# Substitutions in a minibinder against an LpdD-like protein

The starting design was a 64-residue minibinder whose first strand lay alongside a strand of its target, an LpdD-like chaperone-like domain-containing protein from Peptococcaceae. All structures and outcomes described here were predicted by computer, and none was tested experimentally.

Target sequence: MAKSSTIQLATGSGRFRISLLLYDTGSGLHGFLVGGDKPHVGGVVLALPRPSLSGHGVGVDCYITPVPGHKDTEVARPLAEKLARVLNQVVVISAGIHLEKLSPDELVQVEEGCDSLAVQALAALRSS

Starting binder sequence: MKKLSRRELLDILRYFDRKLKEDEDVTIHYVYRYKGHTFPIRRAGRALSMEVSDGSPLYIRRKR

This is the structural model for those sequences.
């Protein structure tokens, strides 16, 4: 019987530091994606794996409910999608990243950081 | 509560077409609230759709 576990990950530095807390139930993931200087709740992404529509493998249905006026789920969606697709498990992520006045280069940095968190999470989960 | 014009509805749809990237293996369901309305947005591959207040769909499809 698989034991539930908690994984804490972080990427970036300063105001671009983004942390991911994952609770692995053995049958799906709960995640909290937080960052910036003002933690909060900006929305939720639920990612459901399903059979691929274009071929063999795993596709994903993503359900996104942002807090009105917040864009945190834009960052969380690719993370939730990748985890659900690779693990073939349900993933839910609550996102609260407060970053003001991002330049295009800074947004790329944040997006690369979130992809790094996905890679770290998959490595951590595969070694268990 | 005043209906949005067709121009405004199409502007919303075009915004989400740019925002929600195309992926044949990912379907995105997004709850959009704007000026007191709730618009279910759906991205499925090249197709993007939005339900308007009378239940009818508006949608666009990206070219190959």
């Amino acid at each position: 019987m698989a034991k539930s576990s908690t994984i804490q990950l972080a990427t970036g530095s300063g105001r671009f530091r983004i942390s991911l807390l994952l609770y692995d139930t053995g049958s799906g993931l709960h995640g909290f994606l937080v960052g910036g200087d003002k933690p909060h709740v900006g929305g939720v992404v639920l990612a459901l794996p399903r059979p691929s529509l274009s071929g063999h493998g795993v596709g994903v249905d993503c359900y996104i409910t942002p807090v009105p006026g917040h864009k945190d789920t834009e960052v969380a969606r690719p993370l939730a999608e990748k985890l659900a697709r690779v693990l073939n498990q349900v993933v839910v992520i609550s996102a609260g990243i407060h970053l003001e006045k991002l330049s295009p280069d800074e947004l790329v940095q944040v997006e690369e950081g979130c992809d790094s968190l996905a890679v770290q999470a998959l490595a951590a989960l595969r070694s268990s | 509560m005043k209906k949005l014009s067709r121009r405004e509805l199409l502007d919303i749809l075009r915004y989400f077409d740019r925002k929600l990237k195309e992926d044949e293996d990912v379907t995105i369901h997004y709850v959009y609230r704007y000026k007191g309305h709730t618009f279910p947005i759906r991205r499925a591959g090249r197709a993007l759709s939005m339900e308007v207040s009378d239940g009818s769909p508006l949608y666009i499809r990206r070219k190959r």

Binder residues D25, T27, H29 and V31 formed a ladder of backbone hydrogen bonds with target V60, C62 and I64. Binder D25 also hydrogen-bonded to target S52 and S54, and binder T27 to target R50. Binder V26 and I28 leaned against a target helix, while binder H29 rested on target Y63 and binder Y30 on target I64 and P66. From the binder's first helix, K19 made a salt bridge with target E74. Each new design was made from the best design so far and compared with it.

1. The first design carried V31T+R33F, both in the binder's first strand. V31 had paired with the backbone of target I64, and R33 had made no lasting contact. This design was superior by the score, and both substitutions were carried forward. T31 kept the backbone pairing, while F33 settled against target T65 and P68. An aromatic ring suits a proline ring and a threonine methyl group, so the added packing was a plausible cause, although the two substitutions were not tested separately.

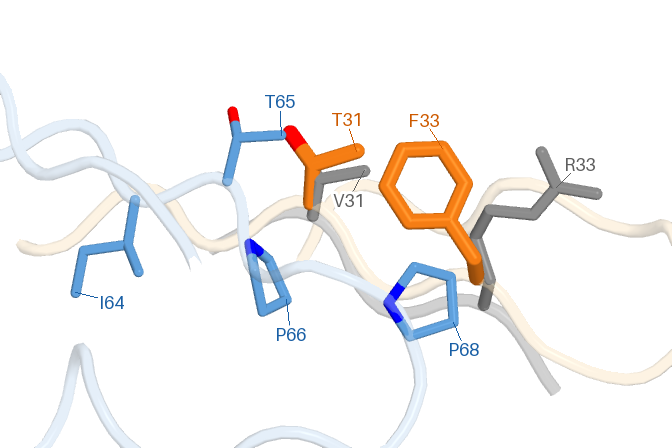
V31T+R33F near target I64, T65, P66 and P68, with old side chains gray, new ones orange and target residues blue. These views use one predicted model apiece and draw its polar contacts as dashes; the discussion ignores those that don't recur across predictions.

2. T27R+I28W changed the middle of the same strand, where T27 had hydrogen-bonded to target R50 and I28 had touched target R77. By the score, the result was far inferior. R27 kept the backbone pairing and formed a salt bridge with target D61, but lay close to the positive target R50. W28 touched target I64 and R77, and binder D25 lost its bond to the backbone of target S54. Exchanging a hydrogen bond for charge repulsion may have outweighed the new salt bridge.

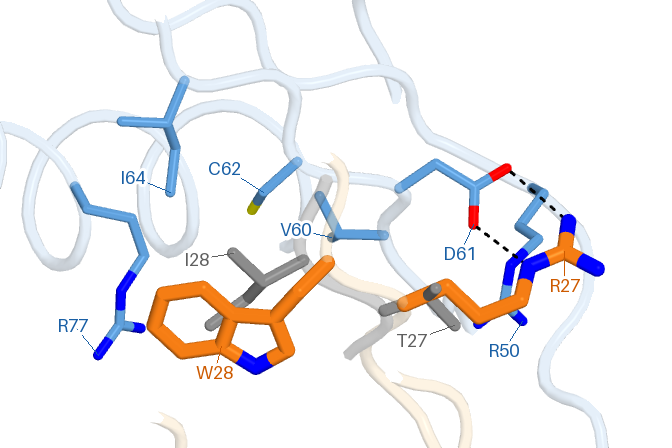
T27R+I28W with target R50, D61, I64 and R77.

3. M1P+R61E altered the binder's first residue and its fourth strand, neither position being in regular contact with the target. The pair proved superior by the score, and this became the best design so far. Neither new residue engaged the target, so the contacts did not explain the gain.

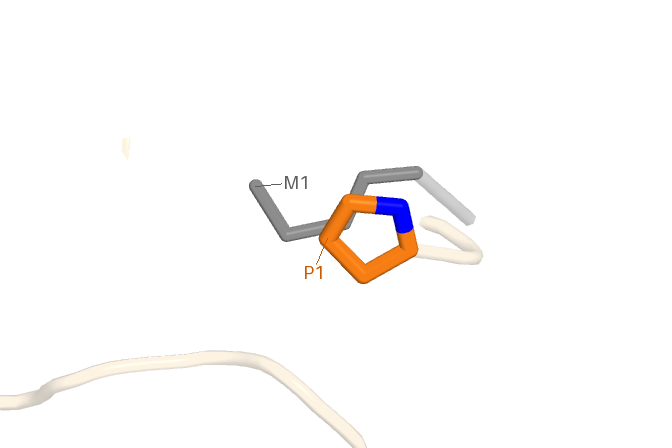
M1P, with the old binder laid onto the new pose and no target residue close enough to draw.

4. In K19I+H29P, the binder's helical K19 had formed the salt bridge with target E74, and H29 had paired with target C62 and I64 while resting on Y63. The design was far inferior by the score, and it could not be placed on the target with confidence. Proline lacks the amide hydrogen needed for strand pairing and may have broken the ladder. Isoleucine cannot form a salt bridge, which could have added to the damage.

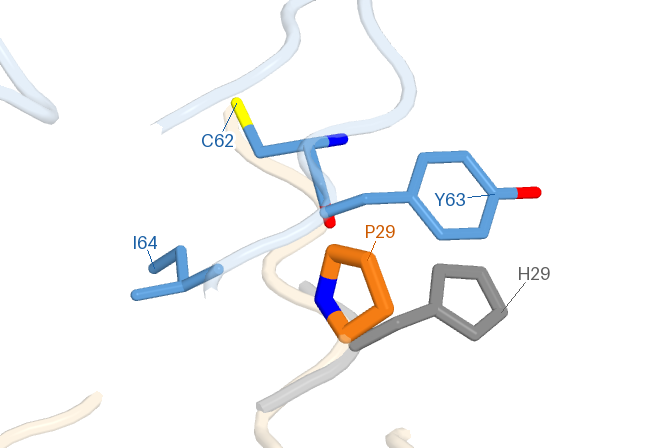
H29P, with the variant laid onto the earlier design's pose beside target C62, Y63 and I64.

5. Y15A+V26I replaced a helix residue that had only grazed target K71 and a strand residue that had lain against target E81. The score marked this design as inferior. A15 had no persistent contact, while I26 reached target V60 as well as E81. Removing the large tyrosine may have loosened the binder's helix, or isoleucine may have fitted less well despite its extra contact.

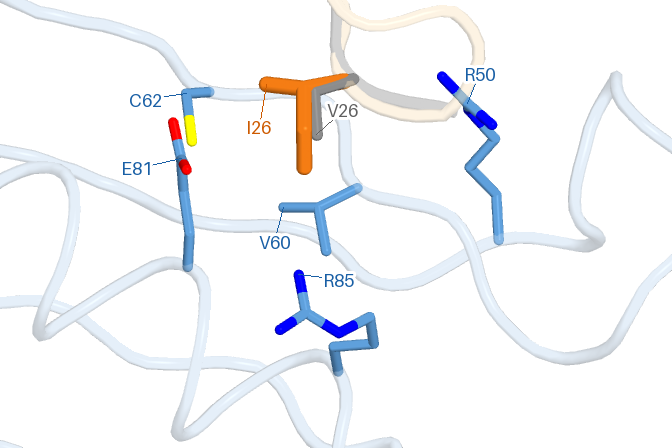
V26I among target R50, V60, C62, E81 and R85.

6. Y34F+T38V removed a hydroxyl group from each of the binder's first two strands, at positions without sustained target contact. The design was about level with the best design so far and was not kept. F34 and V38 also stayed off the interface, suggesting that the hydroxyls mattered little to it.

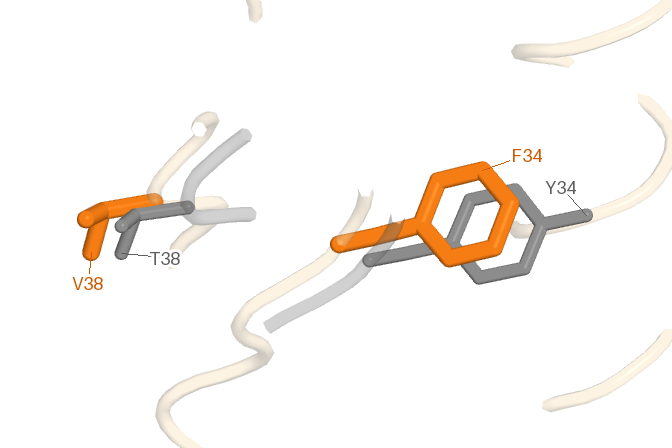
Y34F+T38V, with no target residue near enough to be drawn.

7. T38V+S49T combined the same second-strand substitution with one in the third strand. Neither original residue had engaged the target. By the score, essentially nothing changed, and the best design so far stood. The new side chains made no steady contacts either, as might be expected of conservative changes outside the interface.

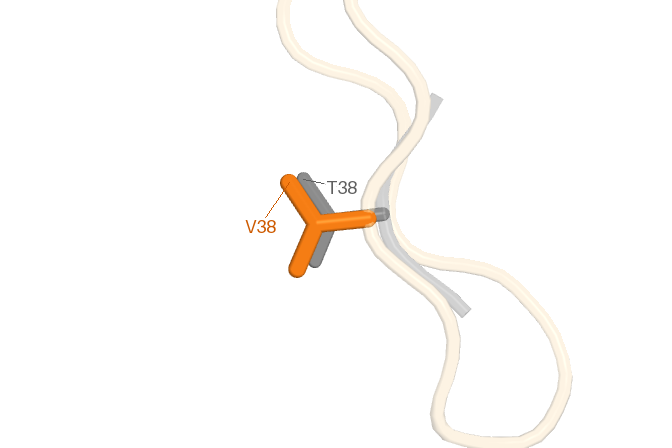
T38V, with no target residue within drawing range.

8. S5T+L20S changed two binder loop residues that had no stable contact with the target. This design was far inferior by the score. Neither replacement gained a contact, but the interface shifted: binder T27 lost its hydrogen bond to target R50, binder Y30 left target P66, and binder I28 picked up target I64. One possibility is that the nonpolar L20 had braced the loop leading into the first strand in a way that a small polar serine could not.

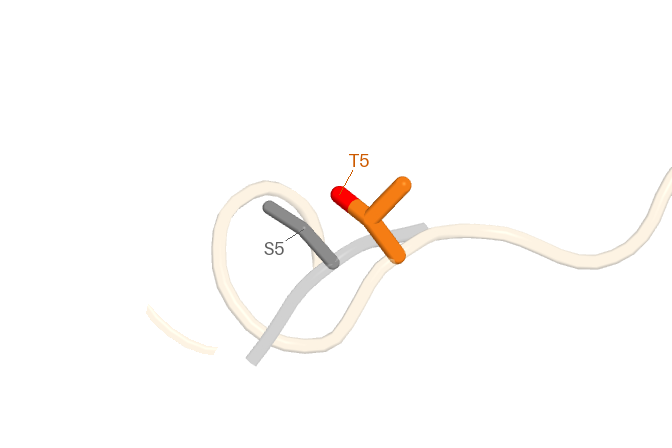
S5T, with no target residue close enough to show.

9. R43M+E51D removed a positive charge from the binder's second strand and shortened an acidic side chain in its third. Both positions had been outside the interface. The outcome was inferior by the score. M43 and D51 remained outside it, and the contacts offered no reason for the decline.

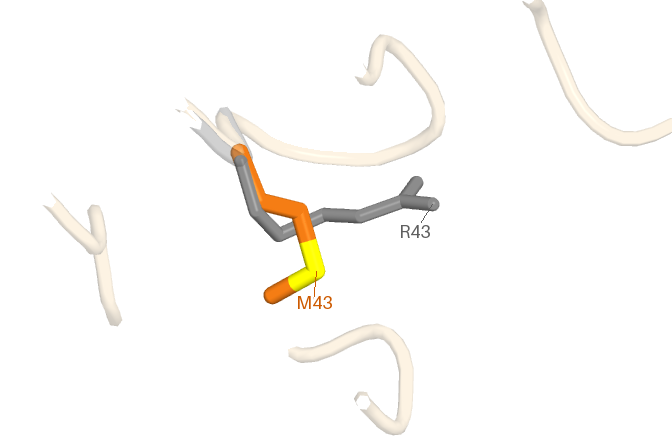
R43M, with no target residue near enough to appear.

10. V26I+F33V changed both ends of the binder's contact strand, where V26 had touched target E81 and F33 had covered target T65 and P68. By the score it was far inferior. I26 still met target E81, but V33 reached only P68. The short valine probably covered too little of this patch, although I26 may have shared the blame.

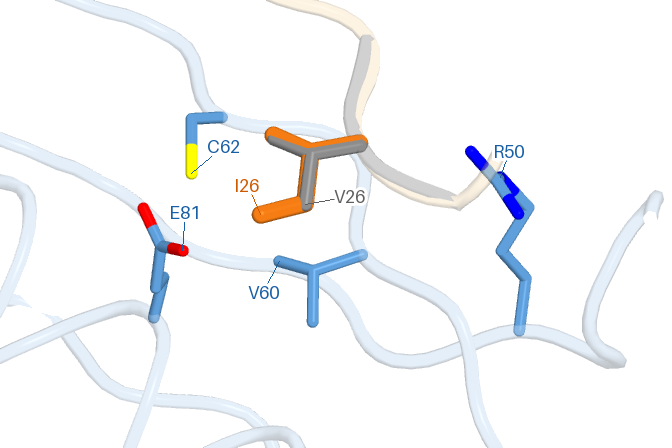
V26I beside target R50, V60, C62 and E81.

11. V26I+F33Q again replaced the valine at target E81 and the ring over target T65 and P68. This design, too, was far inferior by the score. I26 kept its contact and binder I28 gained one with target I64, but Q33 touched only target P68. A longer, flexible polar side chain seemed no substitute for the ring, though the shared V26I again prevented a clean attribution.

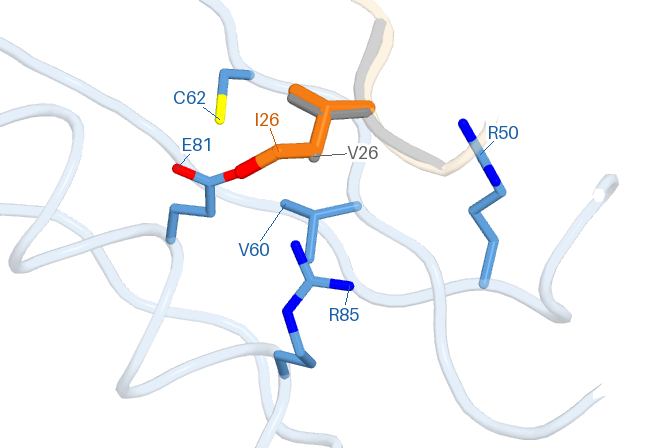
V26I with target R50, V60, C62, E81 and R85.

12. V26T+F33Y placed hydroxyl groups at those same positions, which had faced target E81 and the target T65 and P68 patch. The result was inferior by the score. T26 hydrogen-bonded to target E81 and R85, while Y33 lay on target P66 and P68 and no longer on T65. Retaining a ring may have limited the loss relative to the two preceding designs. The new hydrogen bonds need not have helped, since a polar group gives up bonds to water when it enters an interface.

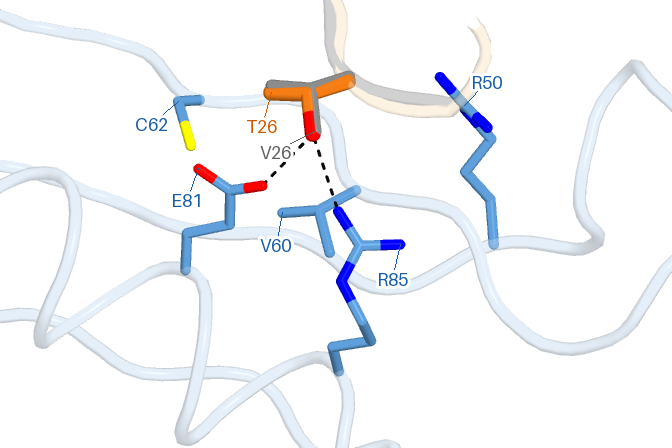
V26T near target R50, V60, C62, E81 and R85.

13. D25H+T31M changed the two ends of the backbone ladder. The binder's loop residue D25 had made hydrogen bonds with target R50, S52, L53, S54 and V60, and T31 had paired with target I64. The design came out inferior by the score. M31 preserved its pairing, but H25 retained only the backbone bond to target V60. A compact carboxylate can accept bonds from both serine hydroxyls and backbone amides, and losing that network probably outweighed a new bond between binder H29 and target D61.

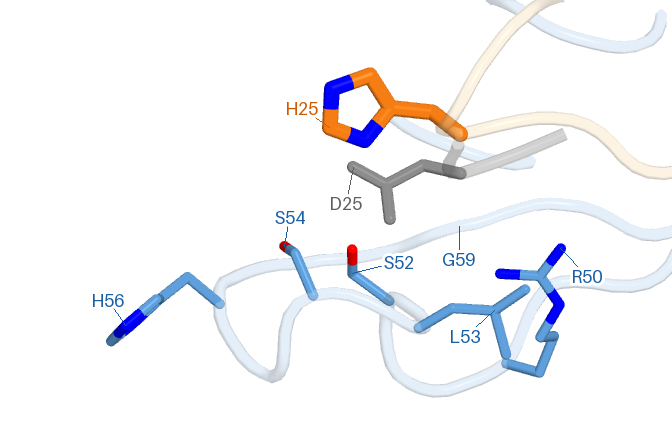
D25H beside target R50, S52, L53 and S54.

14. I28V+F33A shortened two side chains of the first strand, one that had touched target R77 and one that had spanned target T65 and P68. It was far inferior to the best design so far by the score. V28 touched target I64 and R77, whereas A33 kept only target P68. Binder D23 gained a salt bridge with target R85, and binder D25 lost its bond to the backbone of target S54. This decline occurred with V26 intact, strengthening the inference that the ring at position 33 mattered.

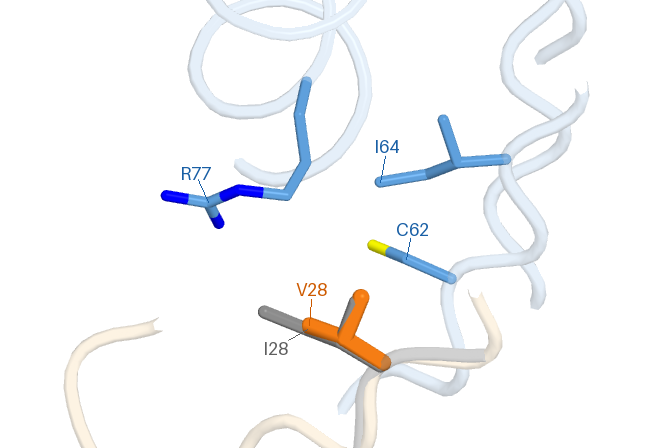
I28V with target C62, I64 and R77.

15. D25A+I28M replaced the aspartate bonded to the target's S52 to S54 loop and the isoleucine resting on target R77. By the score, the design was inferior. M28 added a contact with target I64, but A25 held only the backbone bond to target V60. Histidine and alanine had now lost the same network, which pointed to the missing carboxylate more than to side-chain size.

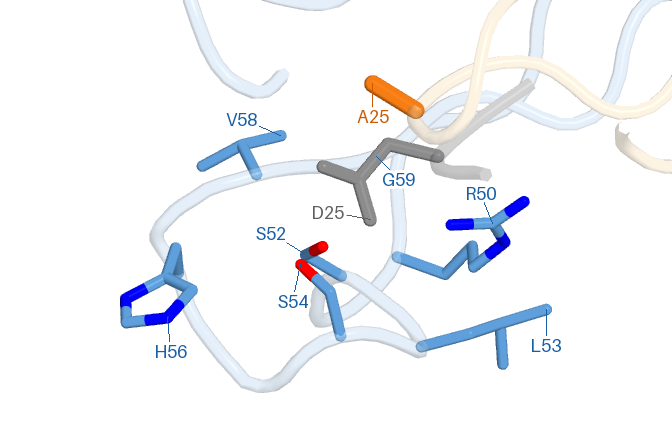
D25A near target R50, S52, L53 and S54.

16. V26L+I28W enlarged the two strand residues that had leaned on target E81 and R77. The design was roughly equal by the score and was not adopted. L26 reached target C62 and E81, and W28 target I64 and R77. A backbone hydrogen bond to target R50 passed from binder D25 to E24, the D25 backbone bonded to target R85, and binder K21 approached the like charge of target R77. Gains and costs may have cancelled. The tolerance of tryptophan here suggested that T27R had been the main liability in design 2.

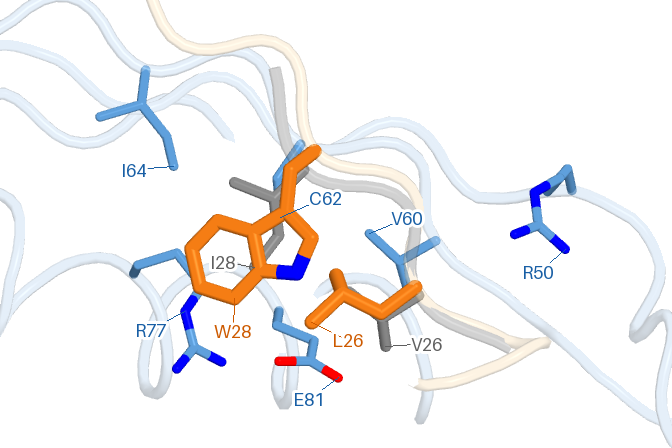
V26L+I28W among target R50, V60, C62, I64, R77 and E81.

The best design overall was design 3, which carried M1P+V31T+R33F+R61E. It was far superior to the starting design by the score, and its interface was predicted with confidence.

Final binder sequence: PKKLSRRELLDILRYFDRKLKEDEDVTIHYTYFYKGHTFPIRRAGRALSMEVSDGSPLYIERKR

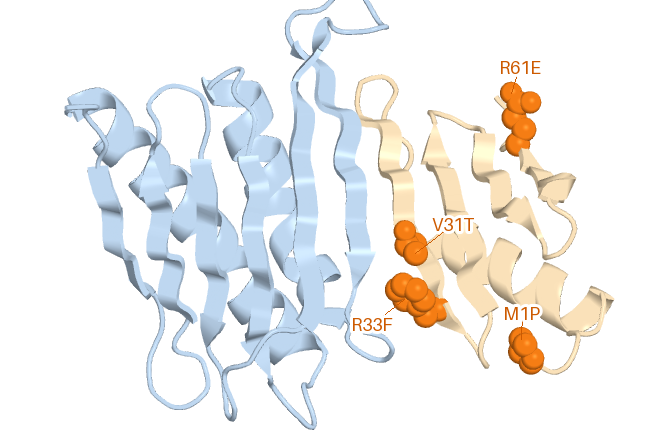
The whole final complex, with the target pale blue, the binder pale orange and side chains that differ from the start as orange spheres.

The predictions favored a binder that paired its backbone with target V60, C62 and I64 through positions 25, 27, 29 and 31. They favored aspartate at binder position 25 for the target's serine loop, threonine at 27 as a neutral partner for target R50, and phenylalanine at 33 across target T65 and P68. Nonpolar side chains at binder positions 26 and 28 suited the target helix, with larger ones bringing no net gain. The best design also retained binder K19 against target E74, H29 on target Y63, and Y30 on target I64 and P66.

The predictions disfavored designs with proline in the paired strand, a positive charge beside target R50, or a replacement for binder D25 or F33. Every design containing V26I was also inferior. Changes outside the interface were not always harmless, and added contacts did not guarantee improvement. Because all substitutions came in pairs, these preferences for individual positions remain inferences.